# Side-chain swaps in a minibinder against adenylate kinase

The target is adenylate kinase from a Chloroflexota bacterium, an enzyme that transfers phosphate between adenine nucleotides. Its site spans several helices and loops and mixes charged side chains, nonpolar patches and exposed backbone. The binder is a helical protein of 78 residues.

Target sequence: MGLQPRDDVVLLLGAPGSGKGTQARFLADTLGIPHIASGDLLRDHRGRGTALGHAAQTYMDRGDLVPDSLVVDMICARMNEPDACRGALLDGFPRTVAQDQALGDRLAVRGSGVRAAIYFEVPLEVLIDRLAGRWLCRRCQASYHEVYRQPERNGTCDRCQGELYQRSDDKREVVANRVSVYLRDTLPVVERYEQRGLLRRIDGDRPIEVVRDALRSALELHAEVAA

Starting binder: SRVLEIFSDGDNKEDFEEFLEKLKEKAKEKPLTVEDFKRFLRALAQFMDEYTLSEINYYMSILSEEEWEEILKKVLSQ

Co-folded model of the target and the binder:
Amino acid sequence: MGLQPRDDVVLLLGAPGSGKGTQARFLADTLGIPHIASGDLLRDHRGRGTALGHAAQTYMDRGDLVPDSLVVDMICARMNEPDACRGALLDGFPRTVAQDQALGDRLAVRGSGVRAAIYFEVPLEVLIDRLAGRWLCRRCQASYHEVYRQPERNGTCDRCQGELYQRSDDKREVVANRVSVYLRDTLPVVERYEQRGLLRRIDGDRPIEVVRDALRSALELHAEVAA
Amino acid sequence: SRVLEIFSDGDNKEDFEEFLEKLKEKAKEKPLTVEDFKRFLRALAQFMDEYTLSEINYYMSILSEEEWEEILKKVLSQ
């Protein structure tokens, strides 16, 4: 009988506006594993002054990208903590095939791997609507959204009564281009996990509880137990 | 500018302010080029949210060197 559960990882993939961040805490809690975001790891290592934090800062101080191997070192160090004994939910890394290869190679050395890759799929038009519908106050710069955070009076700031406007660079075409560039880099990673039978596609354009039910089903989880 | 706004949003703001202070200190020791500025921005964006690096790469592809010089001057004059 095996003595320890494998500490396999679950990848969290999704474009801007896909809603994957909303589900990350639910998933981490339900799976009993920590949520590891690459930016949080860097901030933590820098704040604590660790050897990995200093190494990363040295690259950044020269204007160099931090090597993928160093990011993977941070992920593995985090996975060595007791709360990660059953694995981890990875967010923000990998974003490219090269990063995925680096992660996979290192996980194999420790006897682990990727258990599943969860891809939050949202139609491009919905992503654009979520990102491009922002309005700002000319006077105080308070932020509003035509769907998700509407002002009490159309065109008028709730804080200072100033005129609301939409910046020209928040146009749908610009946002669509930004989302498309992100997807271009990340879709090859999605395809790799689909070919391996590890991809779980989640319809991210549904109410939060429907998405949660889909996640439970896709990961073969039991129904949530009432506290 | 748009580039600076990418970093001013939400959780990025404190990291970006720290970055700007370090950048200004480097500039006192020797002049910064646009190429240096772009490299430092990419390094910072690498560890921000999943959207930030893609957005910076987009602007690296469409903004002229003159536009980047203007952004750098604005940063250093603050």
């Amino acid at each position: 009988m095996g003595l320890q559960p494998r500490d396999d990882v679950v990848l969290l993939l999704g474009a801007p506006g896909s809603g994957k961040g909303t589900q990350a805490r639910f998933l981490a809690d339900t799976l009993g594993i920590p949520h590891i975001a690459s930016g949080d790891l860097l901030r933590d290592h820098r704040g604590r002054g660790t050897a990995l934090g200093h190494a990363a800062q040295t690259y950044m101080d020269r204007g160099d990208l931090v090597p993928d191997s160093l990011v993977v070192d941070m992920i593995c160090a985090r996975m060595n903590e007791p709360d990660a004994c059953r694995g981890a939910l990875l967010d923000g890394f990998p974003r490219t095939v090269a990063q995925d290869q680096a992660l996979g190679d290192r996980l194999a050395v420790r006897g682990s791997g990727v258990r599943a890759a969860i891809y939050f799929e949202v139609p491009l038009e919905v992503l654009i609507d979520r990102l491009a519908g922002r309005w700002l106050c000319r006077r105080c710069q308070a932020s509003y959204h035509e769907v998700y955070r509407q002002p009490e009076r159309n065109g008028t700031c709730d804080r200072c009564q100033g005129e609301l406007y939409q910046r020209s660079d928040d146009k749908r075409e610009v946002v669509a281009n930004r989302v498309s560039v992100y997807l271009r880099d990340t879709l090859p990673v999605v395809e790799r996990y689909e070919q391996r039978g590890l991809l779980r596609r989640i319809d991210g354009d549904r109410p939060i509880e429907v998405v949660r039910d889909a996640l439970r089903s896709a990961l073969e989880l039991h129904a949530e137990v009432a506290a | 500018s748009r580039v600076l706004e990418i970093f001013s949003d939400g959780d990025n703001k404190e990291d970006f302010e720290e970055f700007l202070e370090k950048l200004k200190e480097k500039a006192k020791e020797k002049p910064l080029t646009v190429e240096d500025f772009k490299r430092f921005l990419r390094a910072l964006a690498q560890f921000m949210d999943e959207y930030t690096l893609s957005e910076i790469n987009y602007y690296m592809s469409i903004l002229s060197e003159e536009e980047w010089e203007e952004i750098l001057k604005k940063v250093l004059s603050q």

All structures are computer models, and every binding outcome is predicted from them rather than measured. Each mutant carries one swap in the binder and is compared with the current lead, initially the starting design.

## 1. Q46V

Binder Gln46, in helix 3, lies against target Leu65 and Val66 and hydrogen-bonds to the Val66 backbone. Q46V gives a worse predicted binder and is dropped. The mutant has no reliable pose, so its contacts are unknown, but valine's short, nonpolar side chain cannot supply that hydrogen bond.

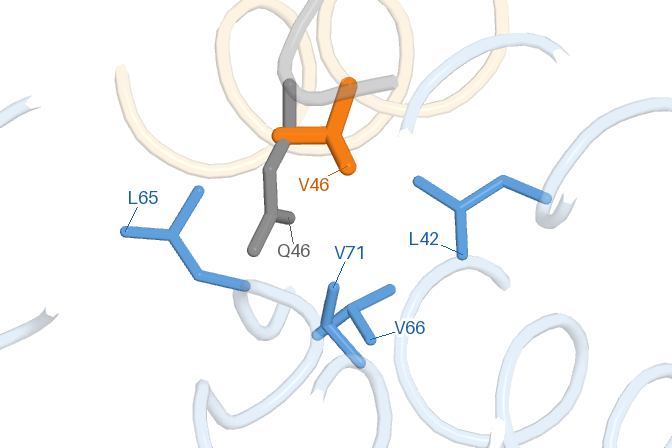
Q46V near target Leu42, Leu65, Val66 and Val71, with the old side chain gray, the new one orange and target residues blue. Dashes in these pictures mark polar contacts in a single prediction; a bond that most other predictions lack is treated as absent in the text.

## 2. D11E

Binder Asp11 sits in a loop and has no lasting contact with the target. The D11E mutant is predicted to bind more tightly and becomes the current lead. Glu11 makes no steady contact either. Elsewhere, binder Arg2 gains a hydrogen bond to target Ser168 and binder Tyr58 meets target Val174, so any benefit appears indirect.

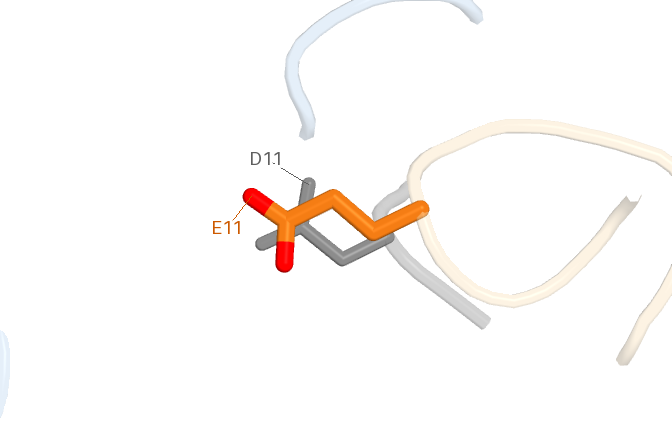
D11E, with no target residue near enough to draw.

## 3. F40E

Binder Phe40, in helix 3, rests on target Arg62 and Gly63. The F40E substitution reduces predicted affinity and is rejected. No dependable pose emerges. Although the nearby arginine might seem to invite an acid, this stretch probably suits a flat, nonpolar ring better.

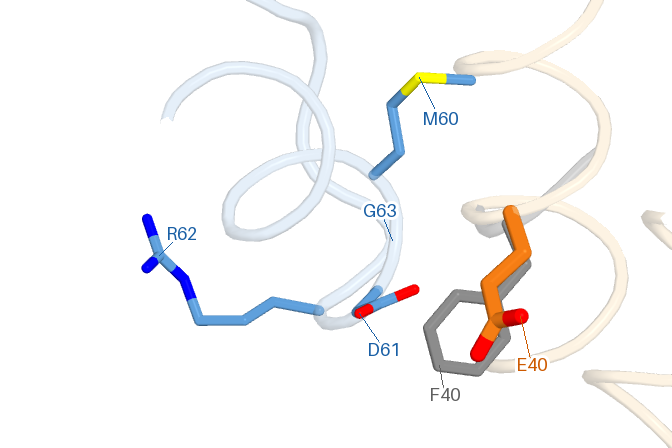
F40E beside target Met60, Asp61, Arg62 and Gly63.

## 4. A43S

Binder Ala43, one turn along helix 3, touches target Met60. A43S greatly strengthens predicted binding, and the mutant takes over as the current lead. Ser43 keeps the Met60 contact and adds a hydrogen bond to the target's Asp64 backbone. Binder Arg39 also bonds to the target's Gly63 backbone, while binder Leu44 and Phe47 reach target Met60 and Met74, respectively. The small hydroxyl plausibly anchors the helix to this loop without crowding it.

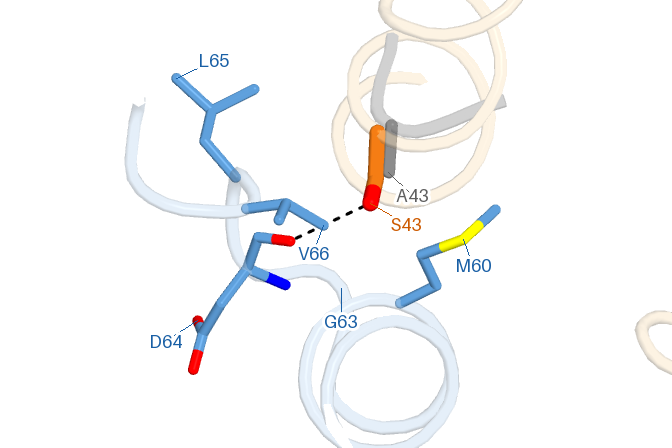
A43S with target Met60, Gly63, Asp64, Leu65 and Val66.

## 5. L44F

Binder Leu44, in helix 3, now leans on target Met60. Once L44F is in the sequence, affinity is expected to be higher, and the swap joins D11E and A43S in the current lead. Phe44 only grazes Met60, so direct contact does not explain the gain. The ring may adjust how the binder sits: its Ser43 moves from target Met60 to Gly63, and its Asn12 gains a hydrogen bond to target Arg43.

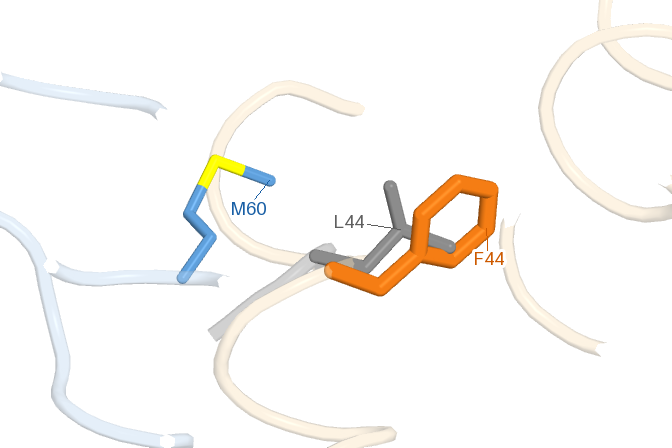
L44F next to target Met60.

## 6. S43A

S43A restores the original alanine where binder Ser43 touches target Gly63 and bonds to the Asp64 backbone. Predicted affinity following the swap turns out far lower, so serine stays. Ala43 contacts target Met60 and Gly63, but the hydrogen bond is gone and the pose shifts. Together with A43S, this reversal suggests that the hydroxyl helps hold the binder in place.

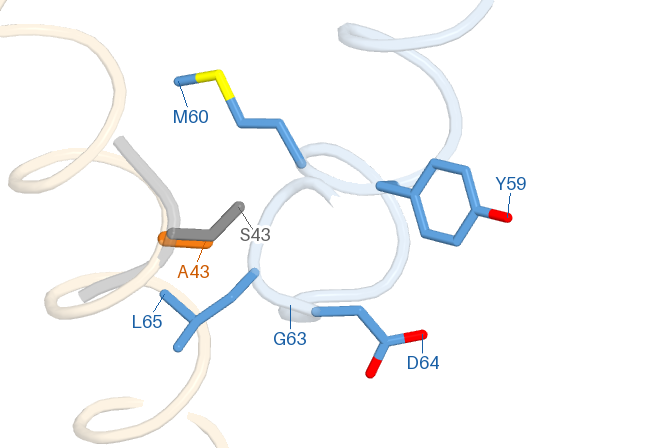
S43A with target Tyr59, Met60, Gly63, Asp64 and Leu65.

## 7. E11D

In the current lead, binder Glu11 lies near the like-charged target Asp40. E11D yields essentially no change in predicted binding, and Glu11 is retained. Asp11 merely brushes target Arg43. The earlier advantage of glutamate does not recur in this background, which argues against a specific role for it at the interface.

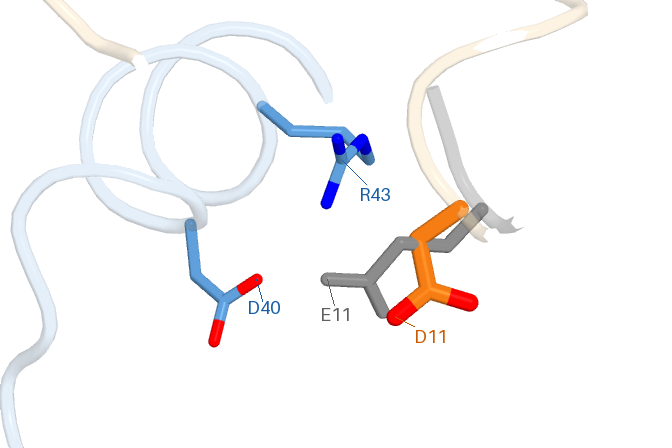
E11D near target Asp40 and Arg43.

## 8. M48G

Binder Met48, in the loop between helices 3 and 4, makes only glancing contact with target Ser38, Gly39 and Arg95. The M48G mutant is predicted to bind more loosely than the current lead and is set aside. The Gly48 backbone hydrogen-bonds to target Ser38 and Gly39, but binder Phe47 loses its backbone bond to Gly39, and binder Arg39 its bond to target Gly63. Glycine's flexibility may cost more than the new bonds return.

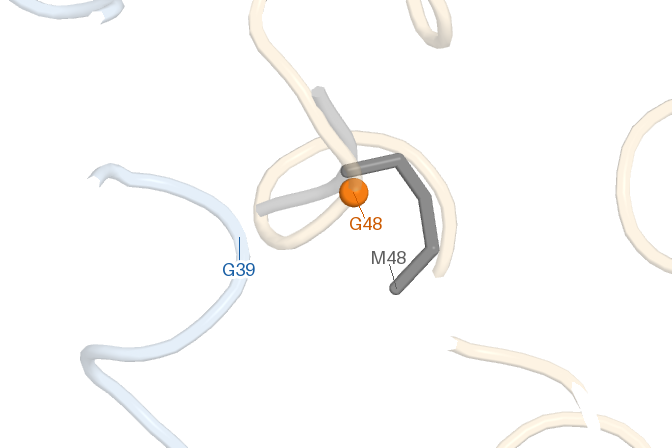
M48G beside target Gly39.

## 9. Y51M

Binder Tyr51, in helix 4, nestles among target Pro16, Leu131, Arg134 and Arg178, and hydrogen-bonds to both arginines and Asp170. The Y51M substitution sharply reduces predicted affinity and is discarded. The mutant cannot be placed with confidence. Methionine lacks both the rigid ring and the hydroxyl, and this partly polar pocket probably uses both.

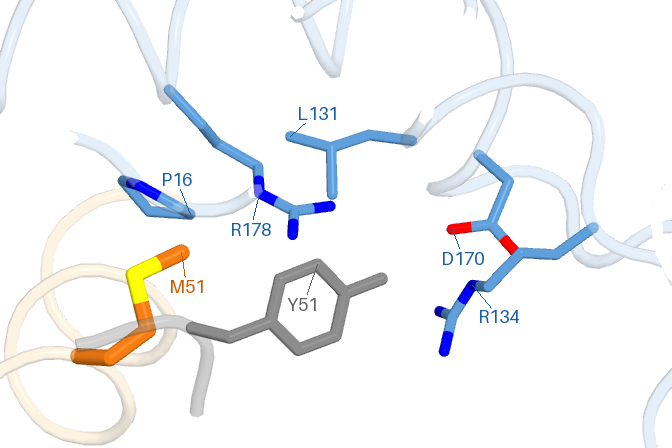
Y51M laid onto the earlier design's pose, with target Pro16, Leu131, Arg134, Asp170 and Arg178.

## 10. Y59W

Binder Tyr59, further along helix 4, touches target Asp169 and hydrogen-bonds to it. Y59W weakens predicted binding and is not kept. Trp59 finds no stable partner on the target. The bulkier ring presumably cannot bring its own donor to where the tyrosine hydroxyl meets the aspartate.

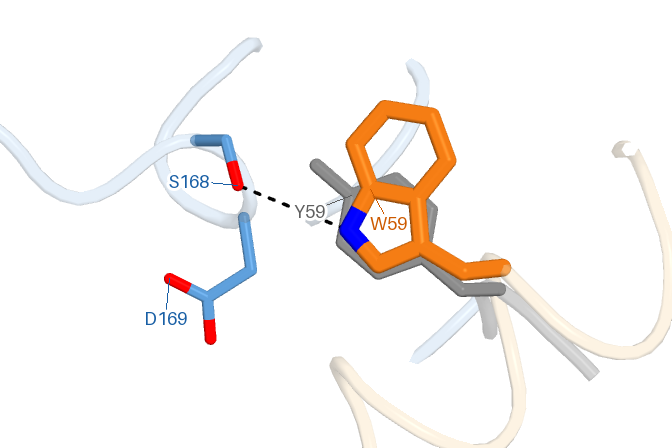
Y59W near target Ser168 and Asp169.

## 11. Y51F

Y51F removes only the hydroxyl from binder Tyr51, which bonds to target Arg134, Asp170 and Arg178. With this swap in place, affinity is expected to be lower, and tyrosine remains. Phe51 still sits against target Pro16, Leu131 and Arg178 but forms none of those hydrogen bonds. The loss is smaller than with methionine, suggesting that ring and hydroxyl each contribute.

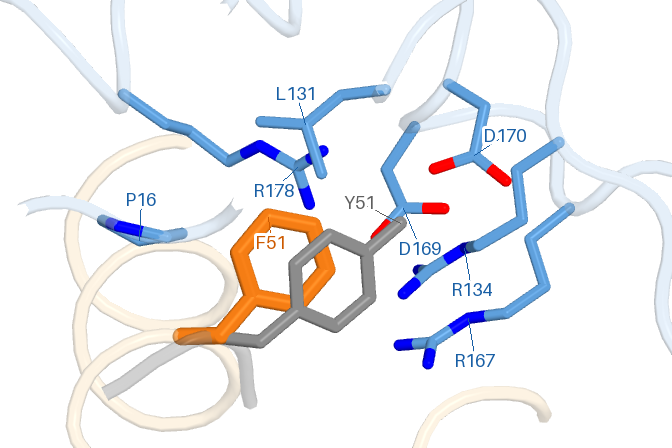
Y51F among target Pro16, Leu131, Arg134, Arg167, Asp169, Asp170 and Arg178.

## 12. E50S

Binder Glu50, in helix 4, forms a salt bridge with target Lys20 and contacts Tyr182, but also lies close to the target's Asp91. Predicted affinity following E50S turns out about the same, so the current lead stands. Ser50 only skims target Lys20, Gly92, Arg95 and Tyr182. Losing the salt bridge may be offset by relieving the repulsion from Asp91.

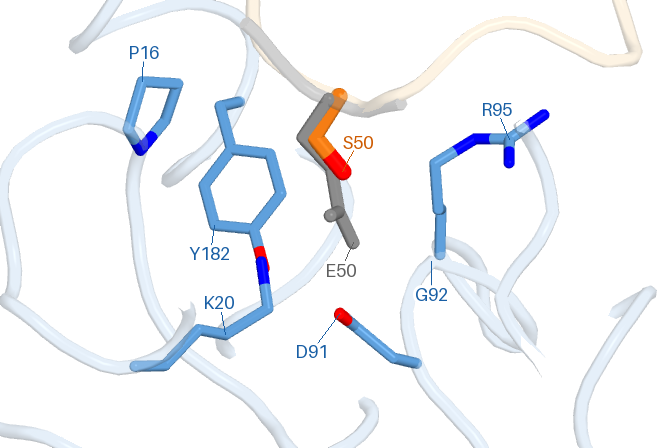
E50S with target Pro16, Lys20, Asp91, Gly92, Arg95 and Tyr182.

## 13. L53P

Binder Leu53, within helix 4, lies against target Arg95. L53P makes a far worse predicted binder and is abandoned. The pose changes, Pro53 meets target Thr96 instead, and binder Gln46 loses its backbone hydrogen bond to Arg95. Proline lacks the amide hydrogen a helix needs and probably distorts the segment that carries binder Tyr51.

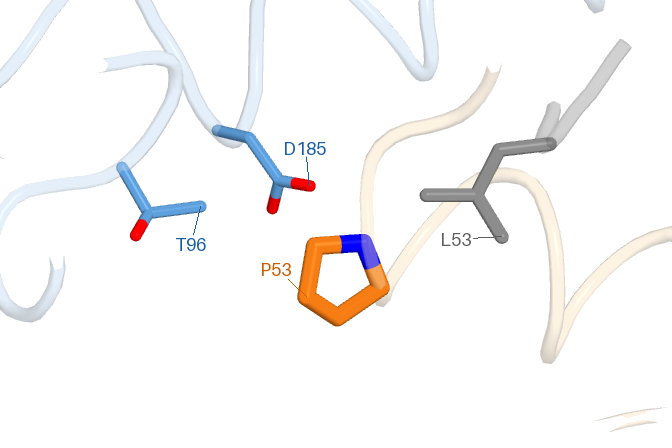
L53P with the old binder laid onto the new pose, showing target Thr96 and Asp185.

## 14. Q46S

Q46S shortens binder Gln46, which spans target Leu65 and Val66, bonds to the Val66 backbone and uses its own backbone to bond to target Arg95. The mutant is predicted to bind much more loosely than the current lead and goes no further. Ser46 keeps the Leu65 contact and the Val66 hydrogen bond, but loses the packing against Val66 and the Arg95 bond. Salt bridges from binder Asp15 and Glu18 to target Arg43 and Arg46 also disappear. Taken with Q46V, this suggests that the position needs length as well as polarity.

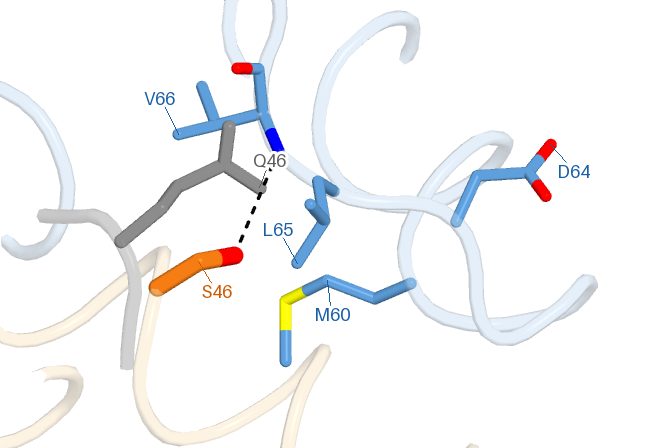
Q46S alongside target Met60, Asp64, Leu65 and Val66.

## 15. R39Y

Binder Arg39, in helix 3, hydrogen-bonds to the backbone of target Arg62 and Gly63 and forms a salt bridge with Asp64. The R39Y substitution greatly reduces predicted affinity and is rejected. The model gives no trustworthy pose. Tyrosine has neither the positive charge nor the spread of donors that seem to match this loop.

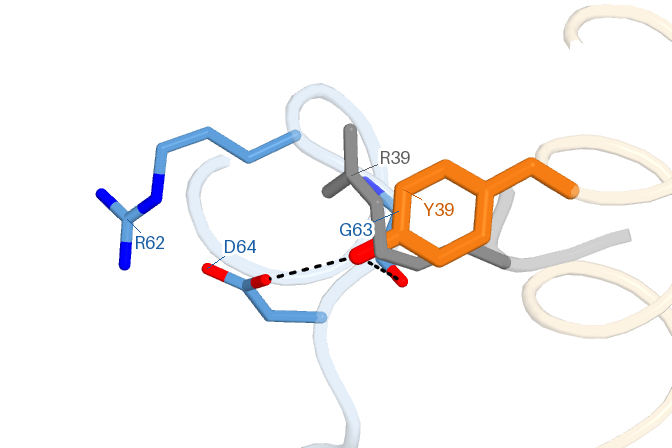
R39Y beside target Arg62, Gly63 and Asp64.

## 16. F44Y

F44Y adds a hydroxyl to binder Phe44, which has only marginal contact with target Met60. The swap weakens predicted binding, so phenylalanine stays. Tyr44 sits more fully against Met60, while binder Asn12 loses its hydrogen bond to target Arg43. Leucine and tyrosine both contact Met60 more than phenylalanine does, yet both fare worse, so the effect may lie in how this residue positions the rest of the binder.

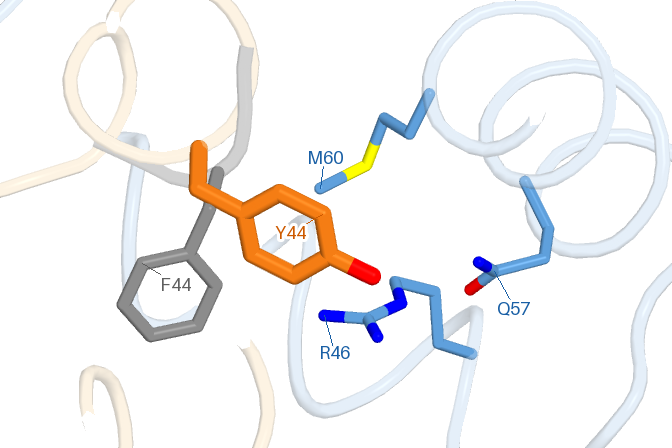
F44Y with target Arg46, Gln57 and Met60.

## 17. R42Y

Binder Arg42, in helix 3, scarcely reaches target Leu65. Once R42Y is in the sequence, affinity is expected to be much lower, and the current lead is unchanged. Tyr42 does settle against Leu65, while binder Phe47 loses touch with target Met74. These modest changes do not account for so large a drop.

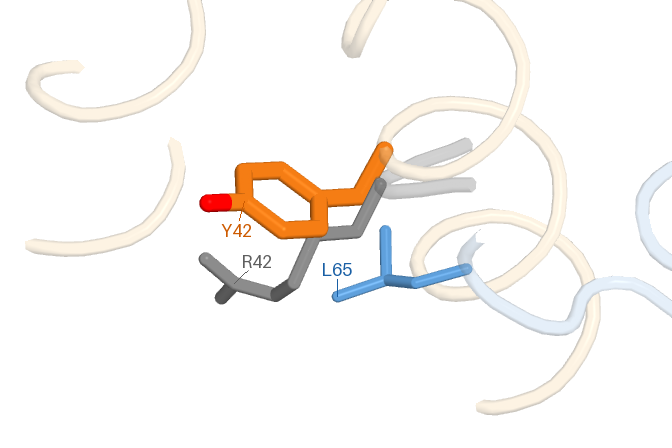
R42Y next to target Leu65.

## The resulting design

The best design overall carries D11E, A43S and L44F. It is predicted to bind far better than the starting design, and its interface is modelled with confidence.

Final binder: SRVLEIFSDGENKEDFEEFLEKLKEKAKEKPLTVEDFKRFLRSFAQFMDEYTLSEINYYMSILSEEEWEEILKKVLSQ

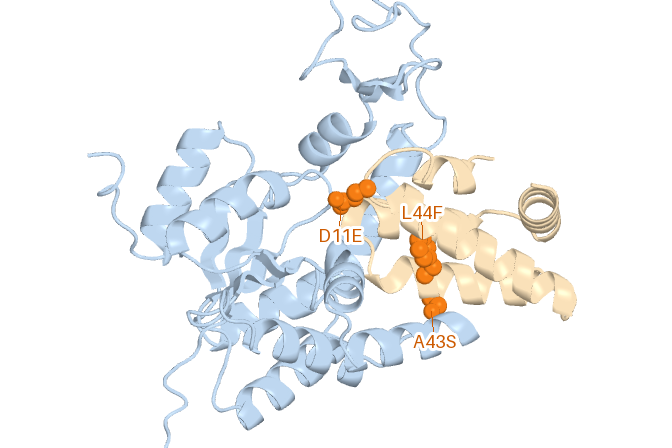
The whole final complex, with the target pale blue, the binder pale orange and side chains that differ from the start as orange spheres.

## What the predictions favor

Binder helix 3 carries much of the interface, along the target stretch from Met60 to Val66. The predictions favor a positively charged donor at binder position 39 (arginine), a nonpolar ring at 40 (phenylalanine), a small hydroxyl at 43 (serine) and a long polar side chain at 46 (glutamine). Arg39, Ser43 and Gln46 all hydrogen-bond to the target's backbone. Phenylalanine at 44 and arginine at 42 are also preferred, for less evident reasons. Binder Phe47 fills a nonpolar patch that includes target Leu42, Val66 and Val71, though no swap tests it.

In helix 4, the predictions favor tyrosine at 51, with its ring against target Pro16 and Leu131 and its hydroxyl among charged residues, and tyrosine at 59, facing target Asp169. Binder position 50 tolerates glutamate or serine, and loop position 11 accepts either acid in the final background.

The changes to avoid are proline at 53, glycine at 48, short side chains at 46, an acid at 40 and loss of the hydrogen-bonding groups at 39, 43 or 51. More contact alone is a poor guide: tyrosine at 42 or 44 touches the target more closely yet lowers predicted affinity.